# Design review: a nanobody against a Vibrio antibiotic biosynthesis monooxygenase

Target, antibiotic biosynthesis monooxygenase from Vibrio: MTTLYVTAGLVLSSERPRQEVLAAMRQLTQATLTEPGCVSFEFLAHHADPSRFTLWERWDSEAALDAHYHKAHTRAYLSQGWTRIESLHKHYSLTSPEA

Starting nanobody: QVQLVESGGGLVQAGGSLRLSCAASGYTDFILEMGWFRQAPGKEREGVAAMSASGSSTLYADSVKGRFTISRDKGKNTVYLQMDSLKPEDTATYYCAARVLSRRMRLEYQWGQGTQVTVSS

Predicted structure:
């Protein structure tokens, strides 16, 4: 089992108030942290740009991440178009046998 | 954002084998699953085989079970369809497909151009 790290650079893409997008991000976070195999899942606001966020994720396996994209809370977030992706990468730790 | 290029199609006698390849490039970390569809002239496009991004699950159409095998390389950018015991009814254009998370954060299909497989009797 190799821990999978995910980073995403996100930009607001909704006409709705920023406050509503933040509430959606918090709801997704709370639900995602309950998923089997989710180690961490955190939206971070950029210090100098209120329209930009970084999402940091850790999963016990790639299969856990696959399952995450089938969860109702994930699909609900995606269906609203709150953010768009500037970058998205999967990583292994440098100490991983996969590295 | 994701580009898919198929190869490996051709003409083969019934009972023969072919191996299709699909190379993905671009934002491949966005791919949630990859698979193969096919379309014969005058018929609707149908799913043939699919594999999740992790490789942990596979799915086959009933008509190809036991004859076709989907696989991927360790690099996660290429999937293969091994087609054995081919029959004339397997004749079709075969399309690689990927289900991707788009930059607009939507789950969408991306399609290759297709490769022709013709099985003669």

Every structure and outcome described here was predicted, and none was measured.

## The CDR loops against the target's helices and strand

The first variant combined I31D in CDR1 with S54K in CDR2 (numbered sequentially along the chain), and computed binding went down sharply. Binder I31 had made no lasting contact, whereas S54 had rested against target E62 and hydrogen-bonded to target D66 through both backbone and side chain. No reliable pose emerged for the variant. Lysine may have been too long for that snug site despite its favorable charge, but the two substitutions could not be judged separately.

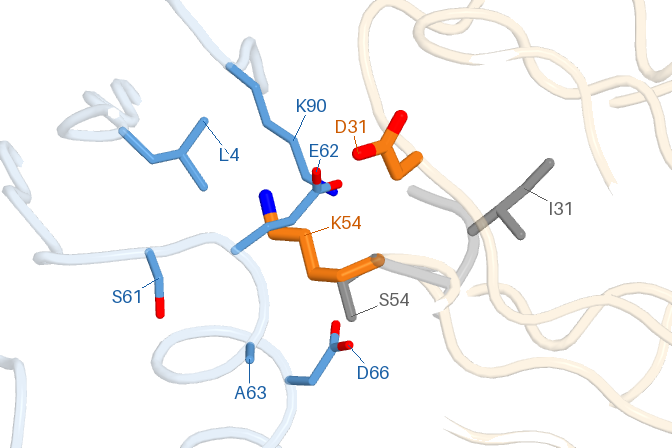
S54K and I31D laid onto the earlier design's pose near target E62, D66 and K90, with old side chains in gray, new ones in orange and target residues in blue. These views use one predicted model apiece and draw its polar contacts as dashes; the text follows the consensus of the predictions, so the two can differ.

With M105G in CDR3, computed binding went up, and this variant became the incumbent. The methionine had lain against target Y77, L78, T83, R84 and I85, a patch that glycine only grazed. Meanwhile, binder R106 gained a hydrogen bond to the backbone of target S79. Giving up hydrophobic packing is usually costly, so the gain suggests that a smaller, more flexible residue let the loop settle better.

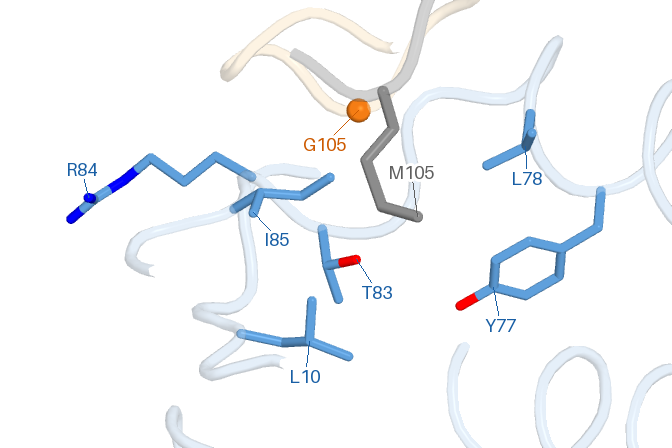
M105G beside target Y77, L78, T83, R84 and I85.

The CDR1 substitution E33M was expected to make a much weaker binder. The glutamate had packed against target H70 and formed a hydrogen bond with it, and the methionine variant could not be placed with confidence. Losing that polar partner may have mattered, as may fitting a long, nonpolar side chain into its place.

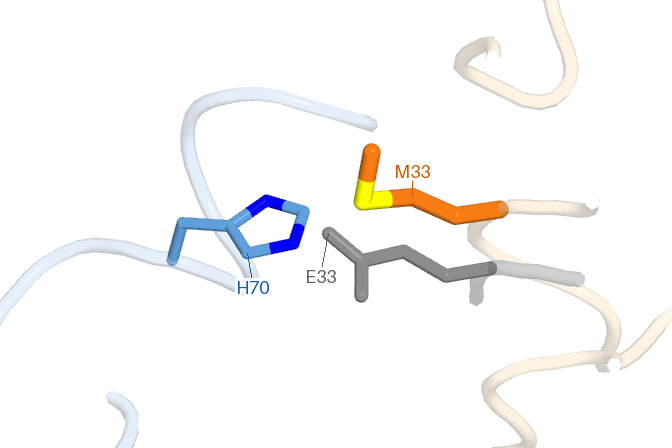
E33M beside target H70.

R103M in CDR3 left computed binding about level and was not kept. Both residues formed a backbone-to-backbone hydrogen bond with I85 in the target's strand. Methionine gave up the arginine's bond to the backbone of target E86 but packed against I85. Elsewhere, binder D29 and F30 gained contacts while binder S54 lost its packing on target E62. The main-chain pairing seemed to matter more here than the side chain.

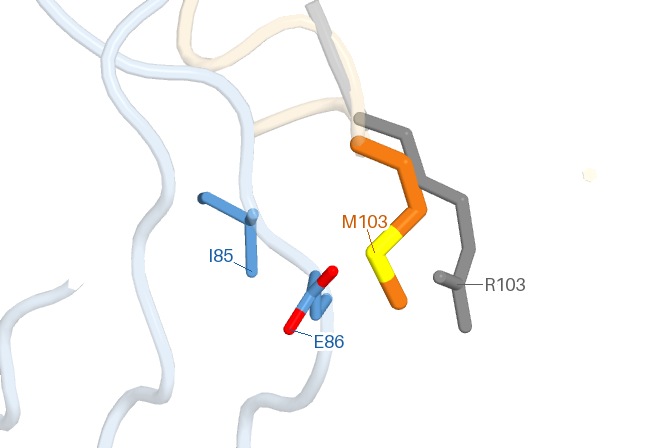
R103M next to target I85 and E86.

Pairing A53I in CDR2 with G105K in CDR3 drove computed binding far down. Binder A53 had only brushed target D66, and G105 had sat lightly over target L78, T83 and I85. Both substitutions added bulk close to the target, so crowding was plausible, but there was no dependable pose and neither could be singled out.

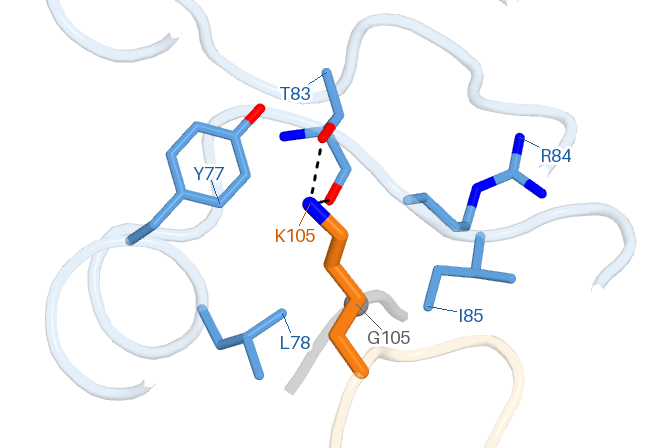
G105K with target Y77, L78, T83, R84 and I85.

Computed binding also went down steeply with F30I in CDR1. The phenylalanine had leaned on L88 in the target's strand, and the variant yielded no trustworthy complex. Isoleucine is hydrophobic too, so the position probably depended on the reach and flat face of the aromatic ring.

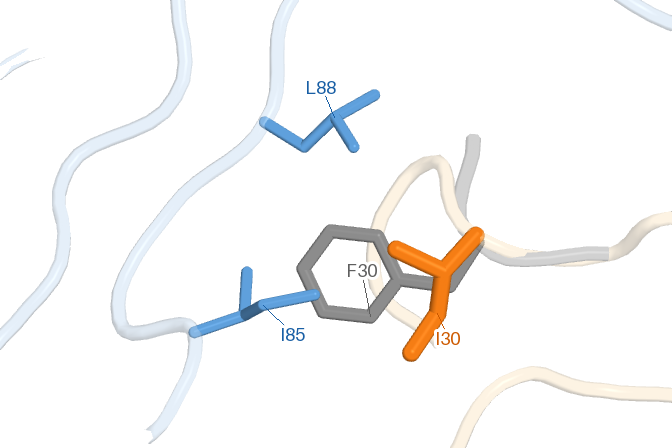
F30I near target I85 and L88.

## CDR3 and the target surface from Y69 to L88

The variant carrying R106N in CDR3 was expected to be a weaker binder. Arginine had reached the end of a target helix, hydrogen-bonding to the backbone of S79 and lying against G81. Asparagine merely skimmed target L78, and new packing of binder L107 on target R75 did not compensate. The free carbonyls at a helix's C-terminal end suit a long, positive hydrogen-bond donor, and asparagine was probably too short to reach them.

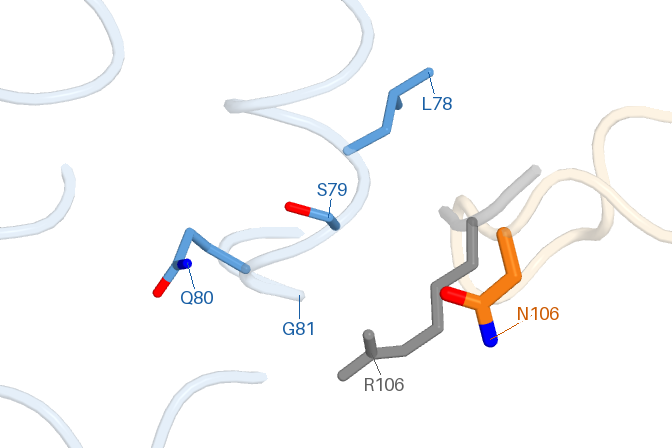
R106N alongside target L78, S79, Q80 and G81.

S102V, also in CDR3, sent computed binding down by a wide margin. The serine had made only glancing contact with target I85, and the valine variant had no reliable pose, so lost contacts did not explain the result. A side chain branched close to the backbone may have disturbed the shape of the loop.

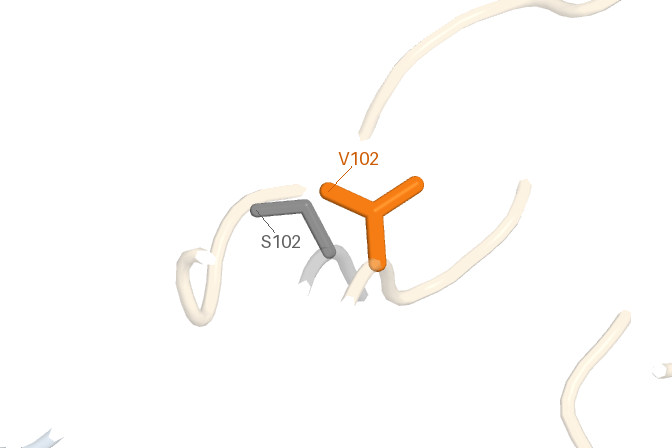
S102V, with no target residue near enough to be drawn.

Computed binding went up with R99E in CDR3, which was carried forward. The binder's arginine had sat close to target R75, putting positive charges side by side. Glutamate formed a salt bridge with that same residue, and turning repulsion into attraction was the likely source of the gain. In addition, binder L107 packed against target R75, and binder R106 added a hydrogen bond to the backbone of target Q80.

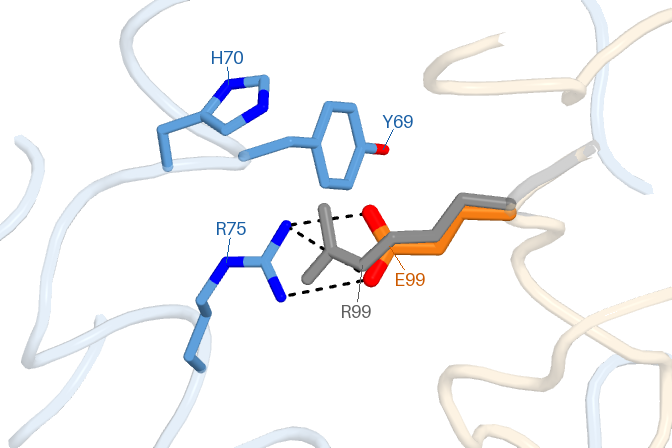
R99E with target Y69, H70 and R75.

S52T in CDR2 together with L101I in CDR3 was expected to give a stronger binder, and both entered the incumbent. Threonine kept the serine's hydrogen bond and packing with target D66. Isoleucine stayed on target Y69 and L78 but lacked the leucine's contacts with target I85 and L88. Farther off, binder D29 gained packing on target H89 and a hydrogen bond to the backbone of target K90. A small shift in the nanobody's seating may have helped, though neither substitution could be credited alone.

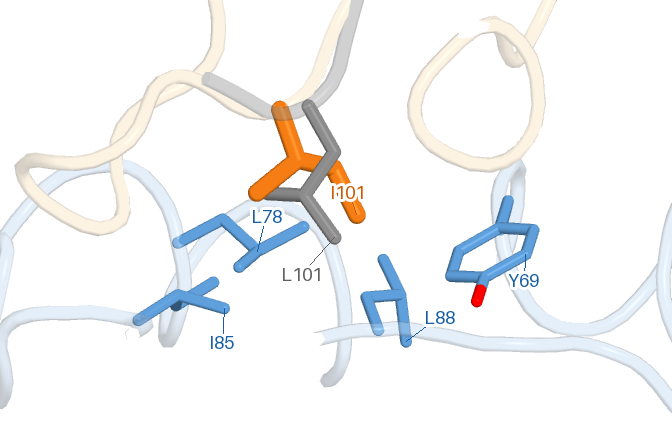
L101I among target Y69, L78, I85 and L88.

When I31D in CDR1 was combined with R106S in CDR3, computed binding went down heavily. Binder I31 had scarcely met target K90, and aspartate found no steady partner. Serine removed the arginine's unfavorable proximity to target R16, but also its hydrogen bonds to the backbone of target S79 and Q80 and its packing on Q80 and G81. Binder D29 lost its hold on target H89 and K90, and binder F30 shifted its contacts. The result fitted a need for arginine at 106, although I31D may have contributed.

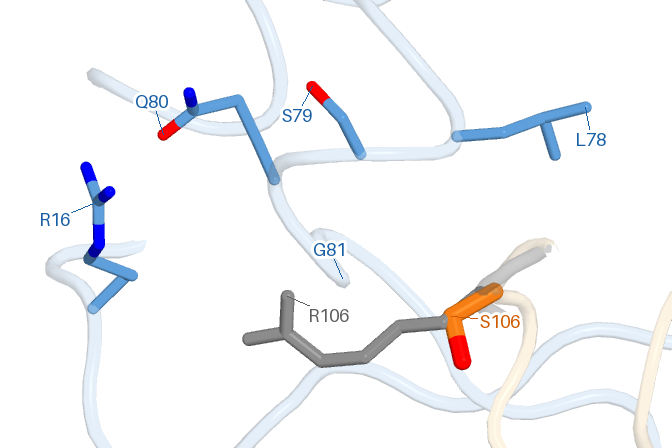
R106S near target R16, S79, Q80 and G81.

The CDR3 variant S102W was expected to be a far weaker binder. Tryptophan, like serine, hardly touched target I85, so its large ring added no useful packing. Binder R106, however, lost its bond to target Q80 and its contact with target G81. Taken with the valine result, this suggested that bulk at 102 distorted CDR3 and displaced residues farther along the loop.

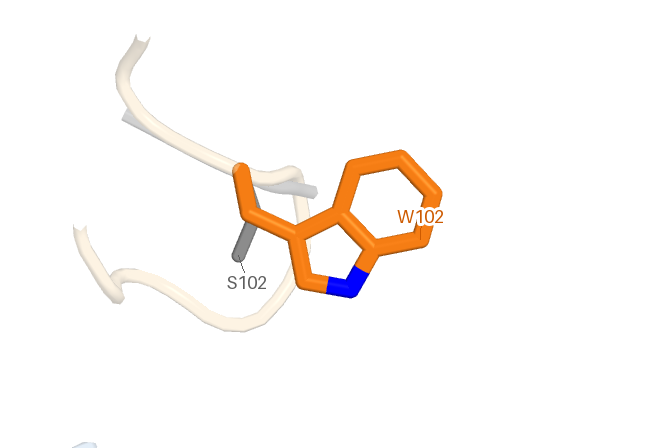
S102W, with no target residue within drawing range.

## The strand contact and the rim of the interface

E33G in CDR1 and R103M in CDR3 were tried together, and computed binding went up, making this variant the incumbent. By then binder E33 only grazed target H70, and glycine made no steady contact. M103 kept the main-chain pairing with target I85 while dropping the arginine's other bonds to the backbone of target I85 and E86. Binder D29 gained packing on target L88.

R103M alone had been neutral, which pointed toward E33G, but that comparison came from an earlier incumbent and did not settle the credit. Glutamate was evidently dispensable at 33 in this design, so the earlier E33M result may have reflected methionine's own poor fit or a hydrogen bond that mattered more at that stage.

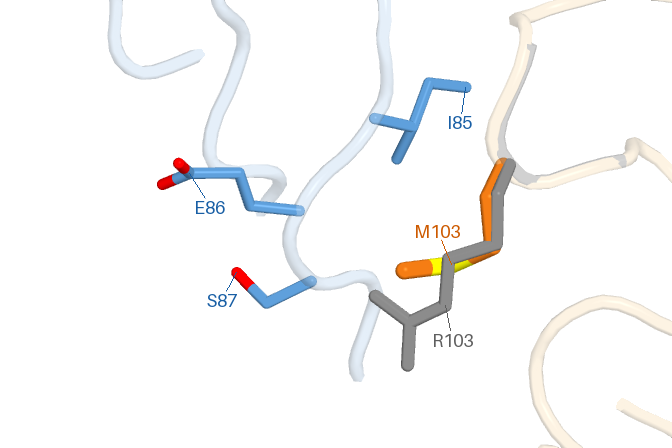
R103M against target I85, E86 and S87.

Computed binding was essentially unchanged by M34W in CDR1 plus R104N in CDR3, and the incumbent stayed. Neither residue at 34 had a stable contact with the target, and both residues at 104 only brushed target G81, T83 and R84. Binder I101 lost its packing on target Y69 without an evident net cost.

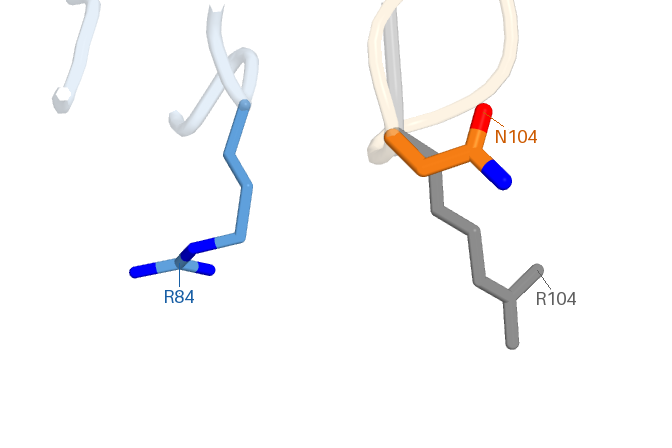
R104N beside target R84.

S102G in CDR3 was expected to bind about as well as the incumbent and was not adopted. Glycine kept the same faint contact with target I85, although binder L107 came away from target R75. The serine hydroxyl therefore seemed unnecessary. Across serine, glycine, valine and tryptophan, small size best accounted for what this position accepted.

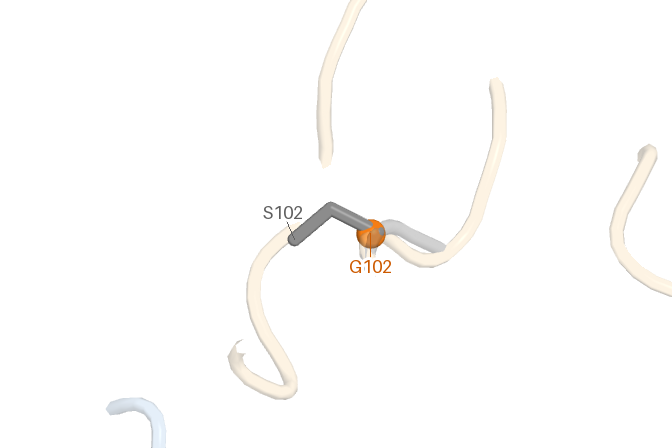
S102G, with no target residue close enough to appear.

Combining S56K in CDR2 with R104W in CDR3 brought computed binding down. Lysine stayed against target A63 but lost the serine's hydrogen bond to target D66, and formed no salt bridge in its place. Tryptophan gained packing on target R84, while binder D29 slipped off target L88. The lost hydrogen bond was a plausible cause, but a cost from the tryptophan could not be excluded.

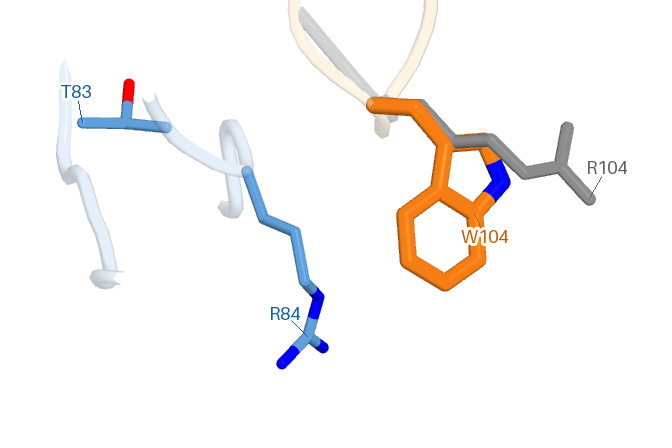
R104W next to target T83 and R84.

With S56T alone in CDR2, the nanobody was expected to be a weaker binder. Threonine preserved both the packing on target A63 and the hydrogen bond to target D66, so the local contacts offered no explanation. As in the preceding variant, binder D29 lost contact with target L88. A residue larger than serine at 56 may have nudged the whole nanobody slightly out of position.

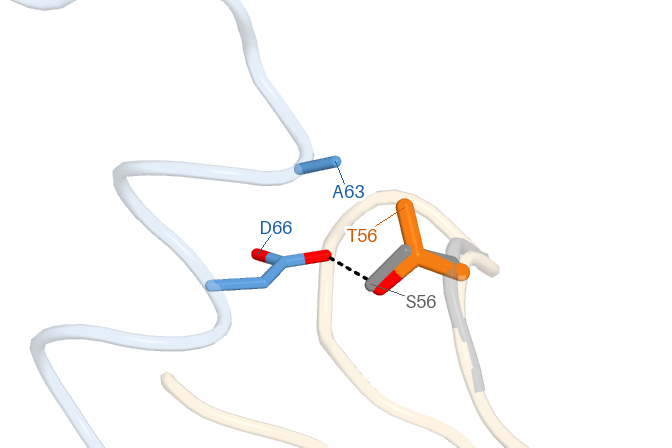
S56T beside target A63 and D66.

R104N by itself in CDR3 made no appreciable difference to computed binding and was not retained. Asparagine, like arginine, lay at the fringe of target G81, T83 and R84. The arginine's charge and length thus appeared to contribute little, and the result implied that M34W had also been close to neutral in the earlier pair.

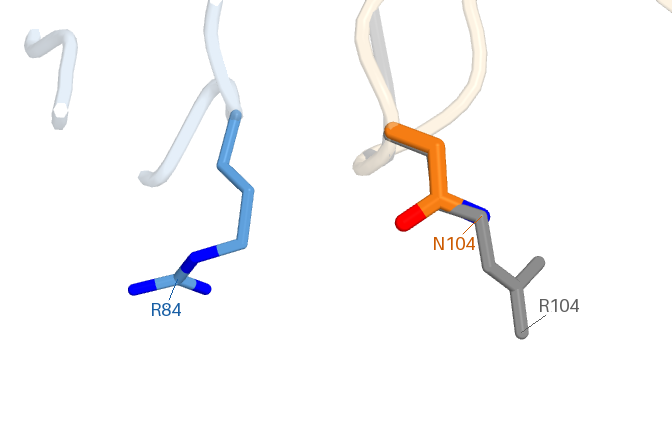
R104N with target R84.

## The interface as a whole

The best design was the incumbent carrying E33G, S52T, R99E, L101I, R103M and M105G. It was expected to be a much stronger binder than the starting nanobody, and its interface was predicted with confidence.

Final nanobody: QVQLVESGGGLVQAGGSLRLSCAASGYTDFILGMGWFRQAPGKEREGVAAMTASGSSTLYADSVKGRFTISRDKGKNTVYLQMDSLKPEDTATYYCAAEVISMRGRLEYQWGQGTQVTVSS

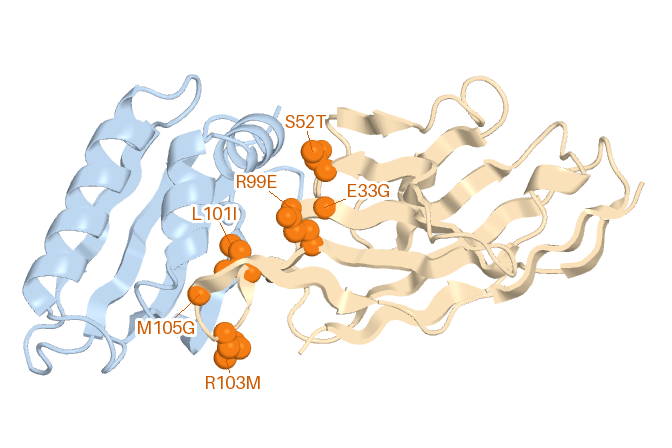
The whole final complex, with the target in pale blue, the binder in pale orange and the side chains that differ from the start as orange spheres.

Along the target's helices, the predictions favored small hydroxyl residues around target D66, supplied by binder T52, S54 and S56, and an acidic residue at binder position 99 opposite target R75. Hydrophobic side chains at binder L32, I101 and L107 covered target Y69 and L78, while binder R106 provided a long donor for the backbone of target S79 and Q80.

Along the strand, the predictions favored the aromatic ring of binder F30 over target I85, S87 and L88, with binder D29 bonded to the backbone of target K90. Binder position 103 paired its main chain with target I85 and accepted either arginine or methionine. CDR3 fared best with glycine at 105 and serine or glycine at 102, while 104 tolerated asparagine.

The binder changes that the predictions disfavored were a positive charge at 99, bulk at 102, a shorter side chain at 106, isoleucine at 30, methionine at 33 and even the modest step to threonine at 56. I31D, A53I, S54K, S56K, R104W and G105K appeared only in pairs that lowered computed binding, so they remained suspect without being individually tested.